Researcher: The target is a cupin type-2 domain-containing protein from leotiomyceta.

Target sequence: MPTLTTTIPLTSLTYTIPSLNHTITLHLPNSSKHSAHLPPNSTHRILEIPLGSHWQPGAHWHEEHTEYIKILQGTAKVWINGRVRVLGEGEEVVFERRDVHNFCRAEIDGGEVLVVEEWTDREDGSKQVFFRNAFSLVRDTEKLGGLLWAFLRFFYLCSYRDNLLVFGPLCLPFWAQRFVTGVVFGVVRVVGRFAGWRSWYEEYTPVRLREVAEGRKKNL

Starting nanobody sequence: QVKLEESGGGLVQAGRSLRLSCAASEHLDRFPIMGWFRQAPGKERESVAVIYRKGGSTSYADSVKGRFTISRDNAKKTLYLQMNSLKPEDTAVYYCAAIGFKTGISVSWGQGTQVTVSS

A model of the two together, with the target as the first chain:
Amino acid sequence: MPTLTTTIPLTSLTYTIPSLNHTITLHLPNSSKHSAHLPPNSTHRILEIPLGSHWQPGAHWHEEHTEYIKILQGTAKVWINGRVRVLGEGEEVVFERRDVHNFCRAEIDGGEVLVVEEWTDREDGSKQVFFRNAFSLVRDTEKLGGLLWAFLRFFYLCSYRDNLLVFGPLCLPFWAQRFVTGVVFGVVRVVGRFAGWRSWYEEYTPVRLREVAEGRKKNL
Amino acid sequence: QVKLEESGGGLVQAGRSLRLSCAASEHLDRFPIMGWFRQAPGKERESVAVIYRKGGSTSYADSVKGRFTISRDNAKKTLYLQMNSLKPEDTAVYYCAAIGFKTGISVSWGQGTQVTVSS
Repeated sequence: MPTLTTTIPLTSLTYTIPSLNHTITLHLPNSSKHSAHLPPNSTHRILEIPLGSHWQPGAHWHEEHTEYIKILQGTAKVWINGRVRVLGEGEEVVFERRDVHNFCRAEIDGGEVLVVEEWTDREDGSKQVFFRNAFSLVRDTEKLGGLLWAFLRFFYLCSYRDNLLVFGPLCLPFWAQRFVTGVVFGVVRVVGRFAGWRSWYEEYTPVRLREVAEGRKKNL
Repeated sequence: QVKLEESGGGLVQAGRSLRLSCAASEHLDRFPIMGWFRQAPGKERESVAVIYRKGGSTSYADSVKGRFTISRDNAKKTLYLQMNSLKPEDTAVYYCAAIGFKTGISVSWGQGTQVTVSS
């Protein structure tokens, strides 16, 4: 019997990890109520990080897509390849392919709620598959056996979804970071295959996105 | 809760201009984003033009780029939409909206004003 909680009907996914003081809400572009300022059929996502939250995606990079963010409210601290910028409302940044990057609230307890619009140069649905599955896994932490197991499944997901996490010290050159990540993801993939883990879940993935989730060439 | 009241709609001949106004009950600086939306009969409501609080940047639907201009007057608490070179396809109910992020994304709508463009 599957124990995962479906999130397909939801247009907003919130999770909290109290031990890390992480709280974040993801708003998906399903209706005008949640992304009213965007054109119809926009694939842009909205991230909402409340006061007091230490949430960050963690240092990572992408091999196959470029990522964009725009600050809609509040102030973010952004890291790109060891350089730090503070971005306020109306400012944008580009995370190019193979840029090691991260971001968080610039002020944890001060200012306004941080609201960030996020999109990529590959709006074929693949990033929505990632976000739906990633957020839903963390929301299912108790069913997955606790936070350690939720993070290991998240690492397994990332290894297939062009989200290359940094596991080594940030001072390492990029080629060394790629090597360390390759080793960690290799181990995680072996463990996950024996455990029956997937790179996407039917409980989290609307039917319209499942061809994209499967990697989608007609020769499948 | 902000009250928004649109005005300036009506019947107009194709090729002419019309300016919509939206009076707000609160200072416009309370809203990171304000905008104009429209809904034609049998269609979904769509974004026409938005203006951001900081920097005053704007974004427009492709169908109205170059013809419509959004602006605001903070002293008068009023949002404007200047609509030039009107086409029959612009016929719709036009809504003013204020978008806030205080407790999640919230949208406050006006009651709408009808714009009808005759050929």

Modeller: Every structure and effect discussed here is predicted, and none is measured.

Researcher: The first round is P32D, numbering sequentially along each chain. Does this variant bind more tightly than the starting design, our reference?

Modeller: No, predicted binding is weaker. The binder's Pro32, in CDR1, only grazes the target's Leu72, Gln73 and Glu89, and with aspartate there is no reliable pose. A negative charge may sit poorly beside a leucine and another acid. Proline stays.

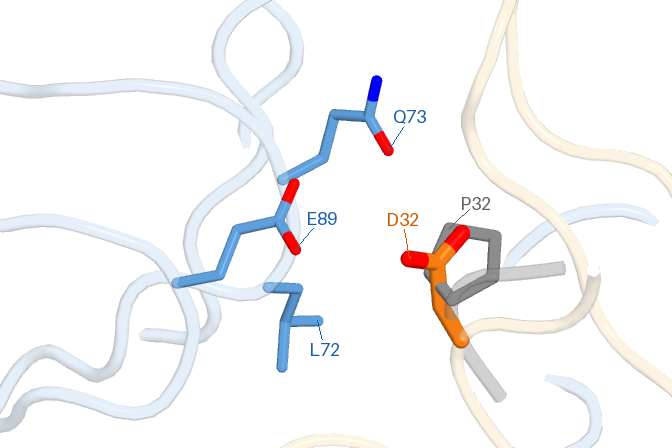
P32D near target Leu72, Gln73 and Glu89, with the old side chain gray, the new one orange and target residues blue. These views use one predicted model apiece and draw its polar contacts as dashes; the discussion ignores those that don't recur across predictions.

Researcher: How would S106E change the binder's engagement with the target?

Modeller: It is predicted to strengthen engagement, and the variant becomes the reference. Neither serine nor glutamate makes a lasting contact from this CDR3 position. Elsewhere, binder Ser47 and Val50 replace Glu46 against the target's Pro40, while binder Ile33 and Val50 leave the target's His37. That suggests a shift in seating, though the contacts don't explain why glutamate helps.

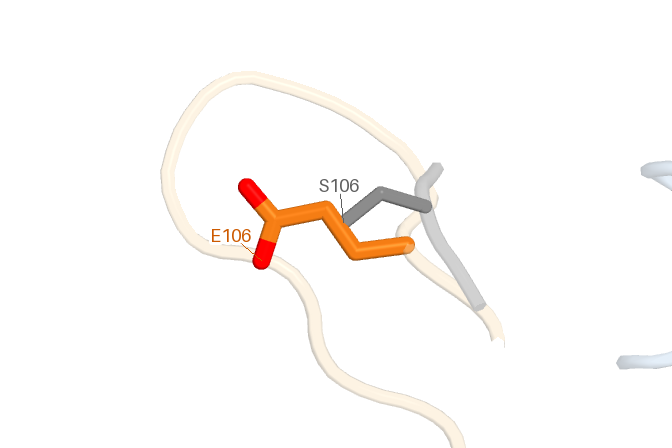
S106E, with no target residue close enough to be drawn.

Researcher: Is S57M predicted to strengthen or weaken binding?

Modeller: To weaken it greatly, so serine stays. The binder's Ser57, in CDR2, hydrogen-bonds to the target's Lys70, and the methionine variant finds no convincing placement. Methionine lacks the hydroxyl for that bond and may be too long for the site.

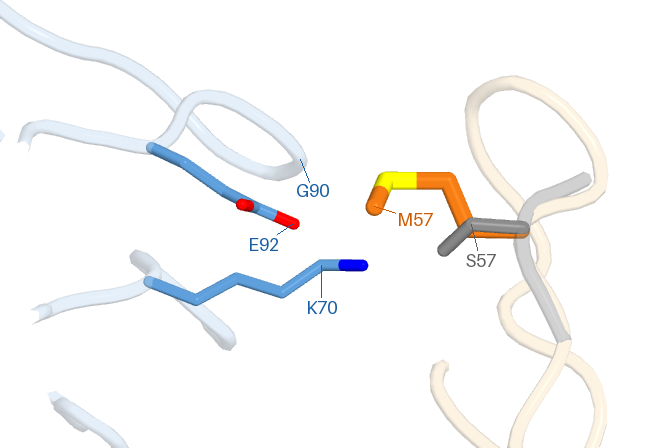
S57M laid onto the reference pose, near target Lys70, Gly90 and Glu92.

Researcher: Does P32T with Y52R strengthen the binder's hold?

Modeller: Yes, modelled binding is stronger, and both mutations enter the reference. Where proline only brushes the target's Leu72, Thr32 rests against it and hydrogen-bonds to neighbouring Gln73. In CDR2, Tyr52 lies against target Lys70 and Leu72 and hydrogen-bonds to Glu117. Arg52 keeps the Leu72 contact and forms a salt bridge with Glu117, as suits a hydrocarbon stem with a positive tip.

Binder Arg53 also gains a salt bridge to target Glu112, and binder Phe101 trades target Leu72 for Glu48. Both mutations look useful, but this round cannot divide the credit.

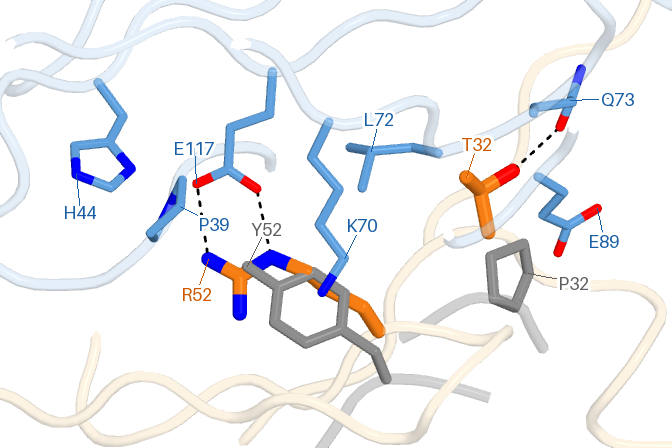
Y52R and P32T, with target residues including Lys70, Leu72, Gln73 and Glu117.

Researcher: What do K102R and V107I do to the strength of the complex?

Modeller: Nothing notable in the prediction, and neither is kept. Both lie in CDR3. Lysine and arginine at 102 alike skim the target's Val113, while Ile107 just reaches the target's Ala36 and His37, where valine has no steady contact. These conservative swaps seem too peripheral to matter.

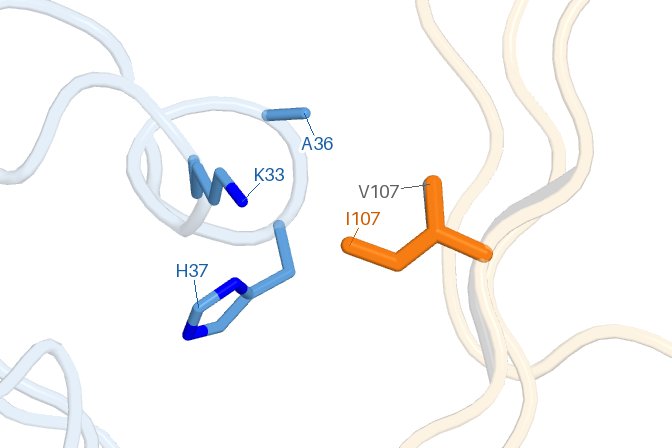
V107I near target Lys33, Ala36 and His37.

Researcher: Would A97V make the binder better?

Modeller: Probably not; predicted binding looks unchanged. Ala97, at the base of CDR3, has no regular partner on the target, and valine's extra methyl groups bring only a glancing touch on the target's Ala36. The reference keeps alanine.

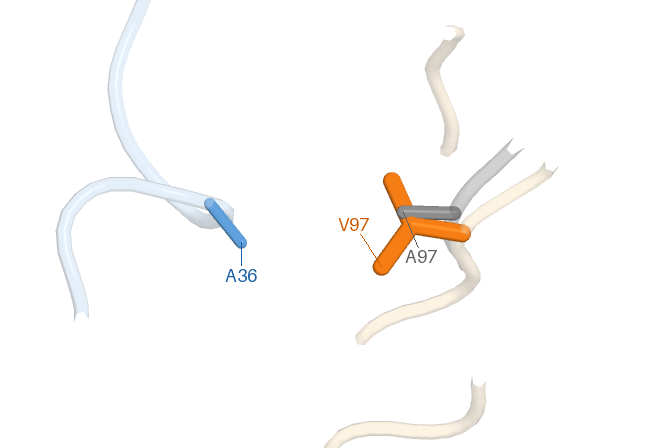
A97V beside target Ala36.

Researcher: Does the F101L variant bind more tightly than the reference?

Modeller: No, computed binding is far weaker, and phenylalanine stays. The binder's Phe101, in CDR3, nestles against target His27, Glu48 and Val115, while its backbone hydrogen-bonds to Gln73. With leucine, no dependable pose emerges. Leucine is also hydrophobic and offers the same backbone, so the site probably needs the reach and flat face of the ring.

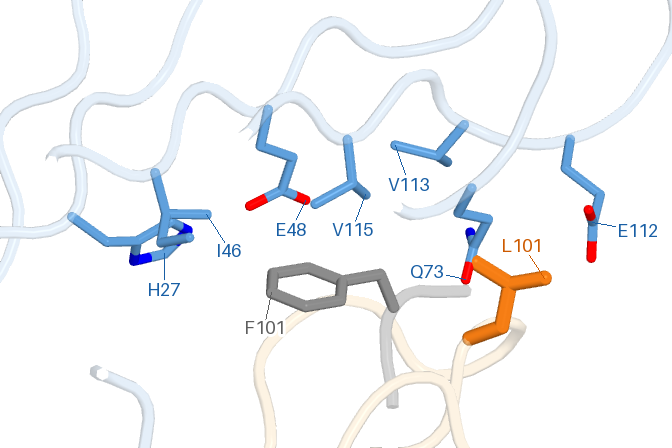
F101L laid onto the reference pose, with target residues including His27, Glu48, Gln73 and Val115.

Researcher: How would R52I, R53S and I105F together change engagement?

Modeller: They are expected to weaken it severely, and none is carried forward. In the reference, binder Arg52 pairs with target Glu117, binder Arg53 pairs with target Glu89 and Glu112, and CDR3's Ile105 leans on target His27 and His37. The variant cannot be placed with confidence. Removing both positive charges that face those glutamates is a likely cause, although no mutation is isolated here.

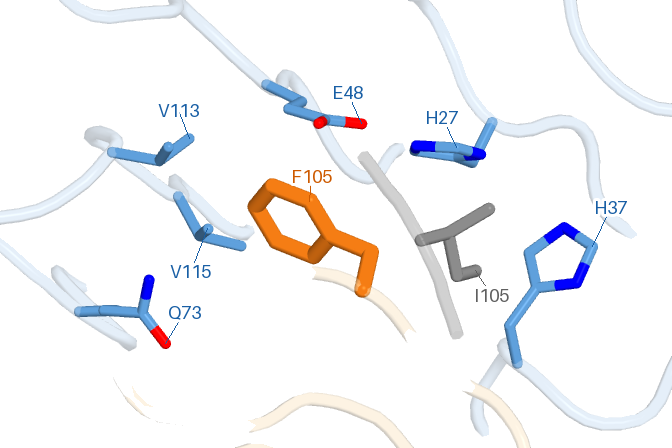
I105F laid onto the reference pose, with target residues including His27, His37 and Glu48.

Researcher: Is R52Y with E106N predicted to strengthen or weaken binding?

Modeller: To weaken it greatly, so the reference stands. Tyrosine cannot reproduce Arg52's salt bridge to the target's Glu117, and no trustworthy pose appears. Yet earlier designs do dock with Tyr52, alongside Pro32, so that loss may be only part of the story. Replacing the binder's Glu106 could also matter, despite its lack of direct contacts.

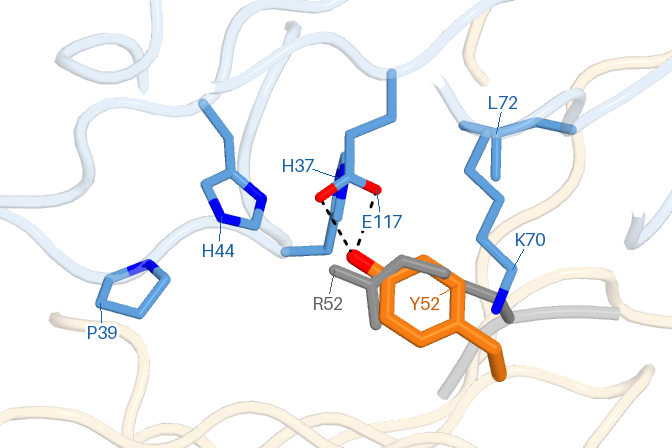
R52Y, with target residues including Lys70, Leu72 and Glu117.

Researcher: Do D29S, G100Q and I105F strengthen how the binder holds on?

Modeller: Yes, predicted binding strengthens, and all three join the reference. Position 29 in CDR1 and position 100 in CDR3 make no persistent target contact before or after. Phe105 sits against the target's His27 and His37, just as isoleucine does. An aromatic ring may fit those histidines better, but the other mutations could act through loop shape or charge, and the contacts don't settle it. Phe105's acceptance here does point to the lost arginines as the trouble in the earlier triple mutant.

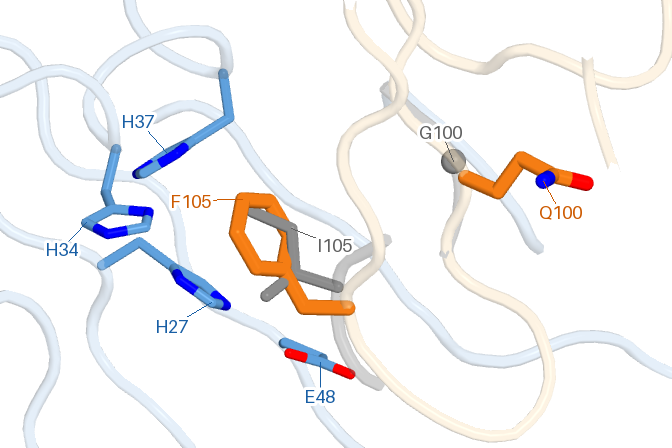
I105F and G100Q near target His27, His34, His37 and Glu48.

Researcher: What do T32Y and R52E do to the strength of the complex?

Modeller: They weaken it sharply in the prediction, and both are dropped. Binder Thr32 and Arg52 both touch the target's Leu72, and they bond to its Gln73 and Glu117 respectively. The variant has no settled pose. Arg52 does lie close to the like charge of target Lys70, which glutamate might suit, but glutamate would probably repel Glu117. Tyrosine may also be too bulky for position 32.

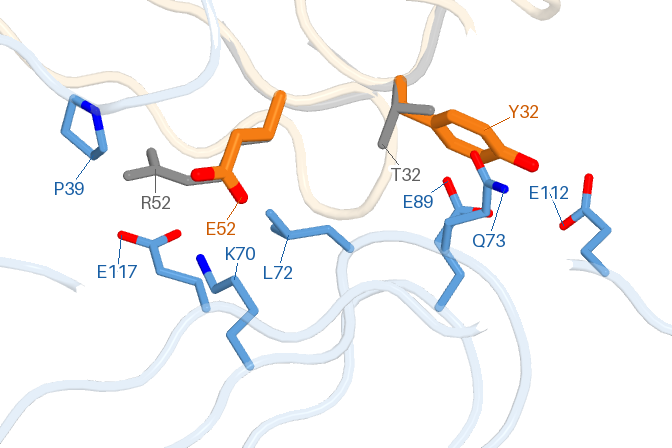
R52E and T32Y laid onto the reference pose, with target residues including Lys70, Leu72, Gln73 and Glu117.

Researcher: Would G56P, A97V and T103K make the binder better?

Modeller: Probably not; modelled binding stays about level, so the reference is unchanged. Position 56 in CDR2 and position 103 in CDR3 have no stable target contact in either form. At 97, alanine and valine both merely brush the target's Ala36, in line with the neutral result for A97V alone.

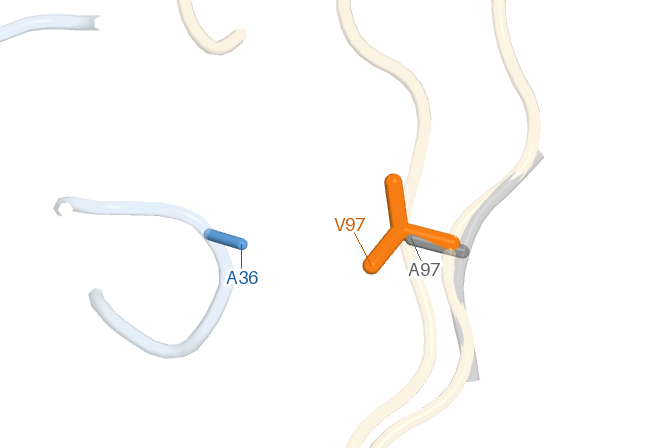
A97V next to target Ala36.

Researcher: Does the variant with T32A and S59N bind more tightly than the reference?

Modeller: No, predicted binding is much weaker, and neither mutation is kept. Ala32 loses threonine's hydrogen bond to target Gln73 and retains only faint contact with it and Leu72. In CDR2, Asn59 settles against the target's Pro39 and Pro40, which serine hardly reaches. The loss at 32 plausibly outweighs that added contact, though asparagine could carry a cost of its own.

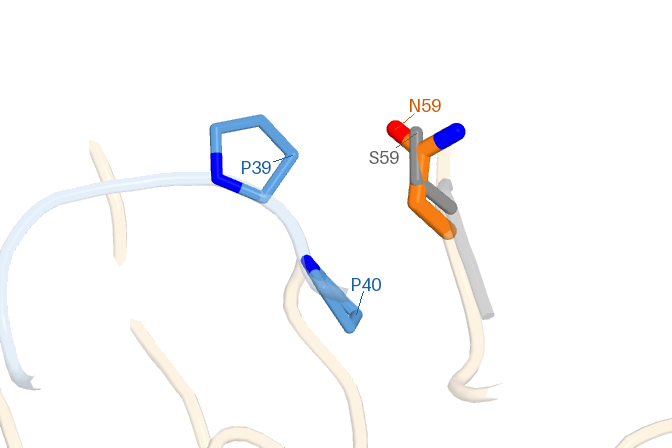
S59N beside target Pro39 and Pro40.

Researcher: How would T32S, I33W and K102M change engagement?

Modeller: They are computed to weaken it drastically, so the reference stands. In CDR1, Thr32 engages target Leu72 and Gln73, and Ile33 fits against target His37 and Leu72, while CDR3's Lys102 only skims target Val113. With no credible pose for the variant, the cause is uncertain. Serine keeps a hydroxyl but loses a methyl group useful for packing, and tryptophan may overfill isoleucine's space.

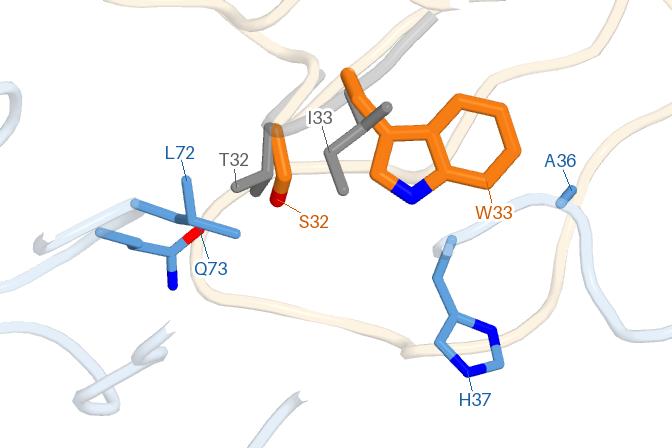
I33W and T32S laid onto the reference pose, near target Ala36, His37, Leu72 and Gln73.

Researcher: Is S57K predicted to strengthen or weaken binding?

Modeller: To weaken it greatly, and serine stays. The binder's Lys57 gains a salt bridge to the target's Glu92 but gives up serine's hydrogen bond to the target's Lys70. Repulsion from Lys70 might contribute, but uncharged methionine also fares badly, so the lost bond or the longer side chain better explains both results. A new salt bridge need not repay what it displaces.

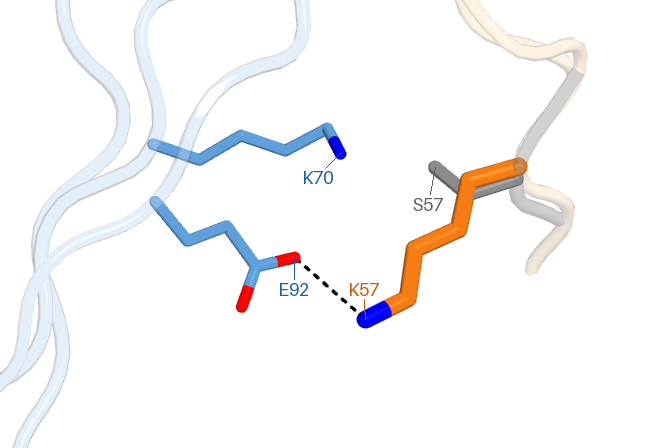
S57K near target Lys70 and Glu92.

Researcher: Which design is best overall?

Modeller: The one carrying D29S, P32T, Y52R, G100Q, I105F and S106E. Its predicted binding is far better than the starting design's, with moderate confidence in the modelled interface.

Final sequence: QVKLEESGGGLVQAGRSLRLSCAASEHLSRFTIMGWFRQAPGKERESVAVIRRKGGSTSYADSVKGRFTISRDNAKKTLYLQMNSLKPEDTAVYYCAAIQFKTGFEVSWGQGTQVTVSS

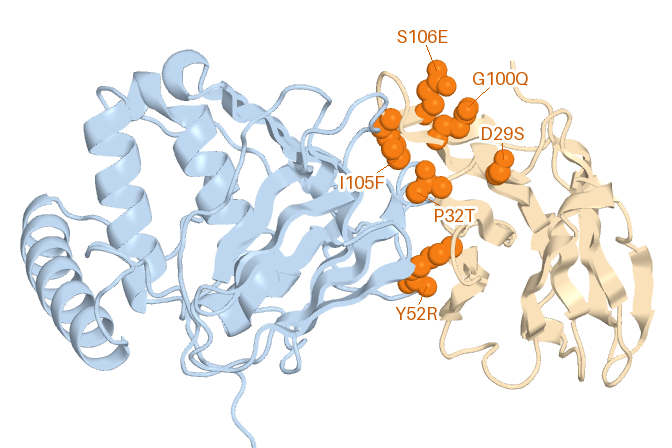
The whole final complex, with the target pale blue, the binder pale orange and side chains that differ from the start as orange spheres.

Researcher: What does this target want from a binder?

Modeller: In CDR2, the predictions favor arginines at 52 and 53, facing the target's Glu117, Glu89 and Glu112, and a small hydrogen-bonding serine at 57 for its Lys70. In CDR1, they favor compact, branched Thr32 and Ile33 around the target's Leu72, with the threonine also bonding to Gln73. In CDR3, they favor an aromatic ring at 101 against the target's His27, Glu48 and Val115, a hydrophobic residue such as phenylalanine at 105 against its His27 and His37, and glutamate at 106 for reasons that remain unclear. Binder Phe37, Ser47, Val50, Ile99 and Trp109 cover the target's loop from Ser35 to Pro40, though no round varies them.

The predictions argue against aspartate at binder position 32, long side chains at 57 and leucine at 101. Less directly, since those mutations come in combinations, they also discourage removing the CDR2 arginines, replacing Thr32 or enlarging Ile33. The mutations tried at 56, 97, 102, 103 and 107 offer no predicted gain.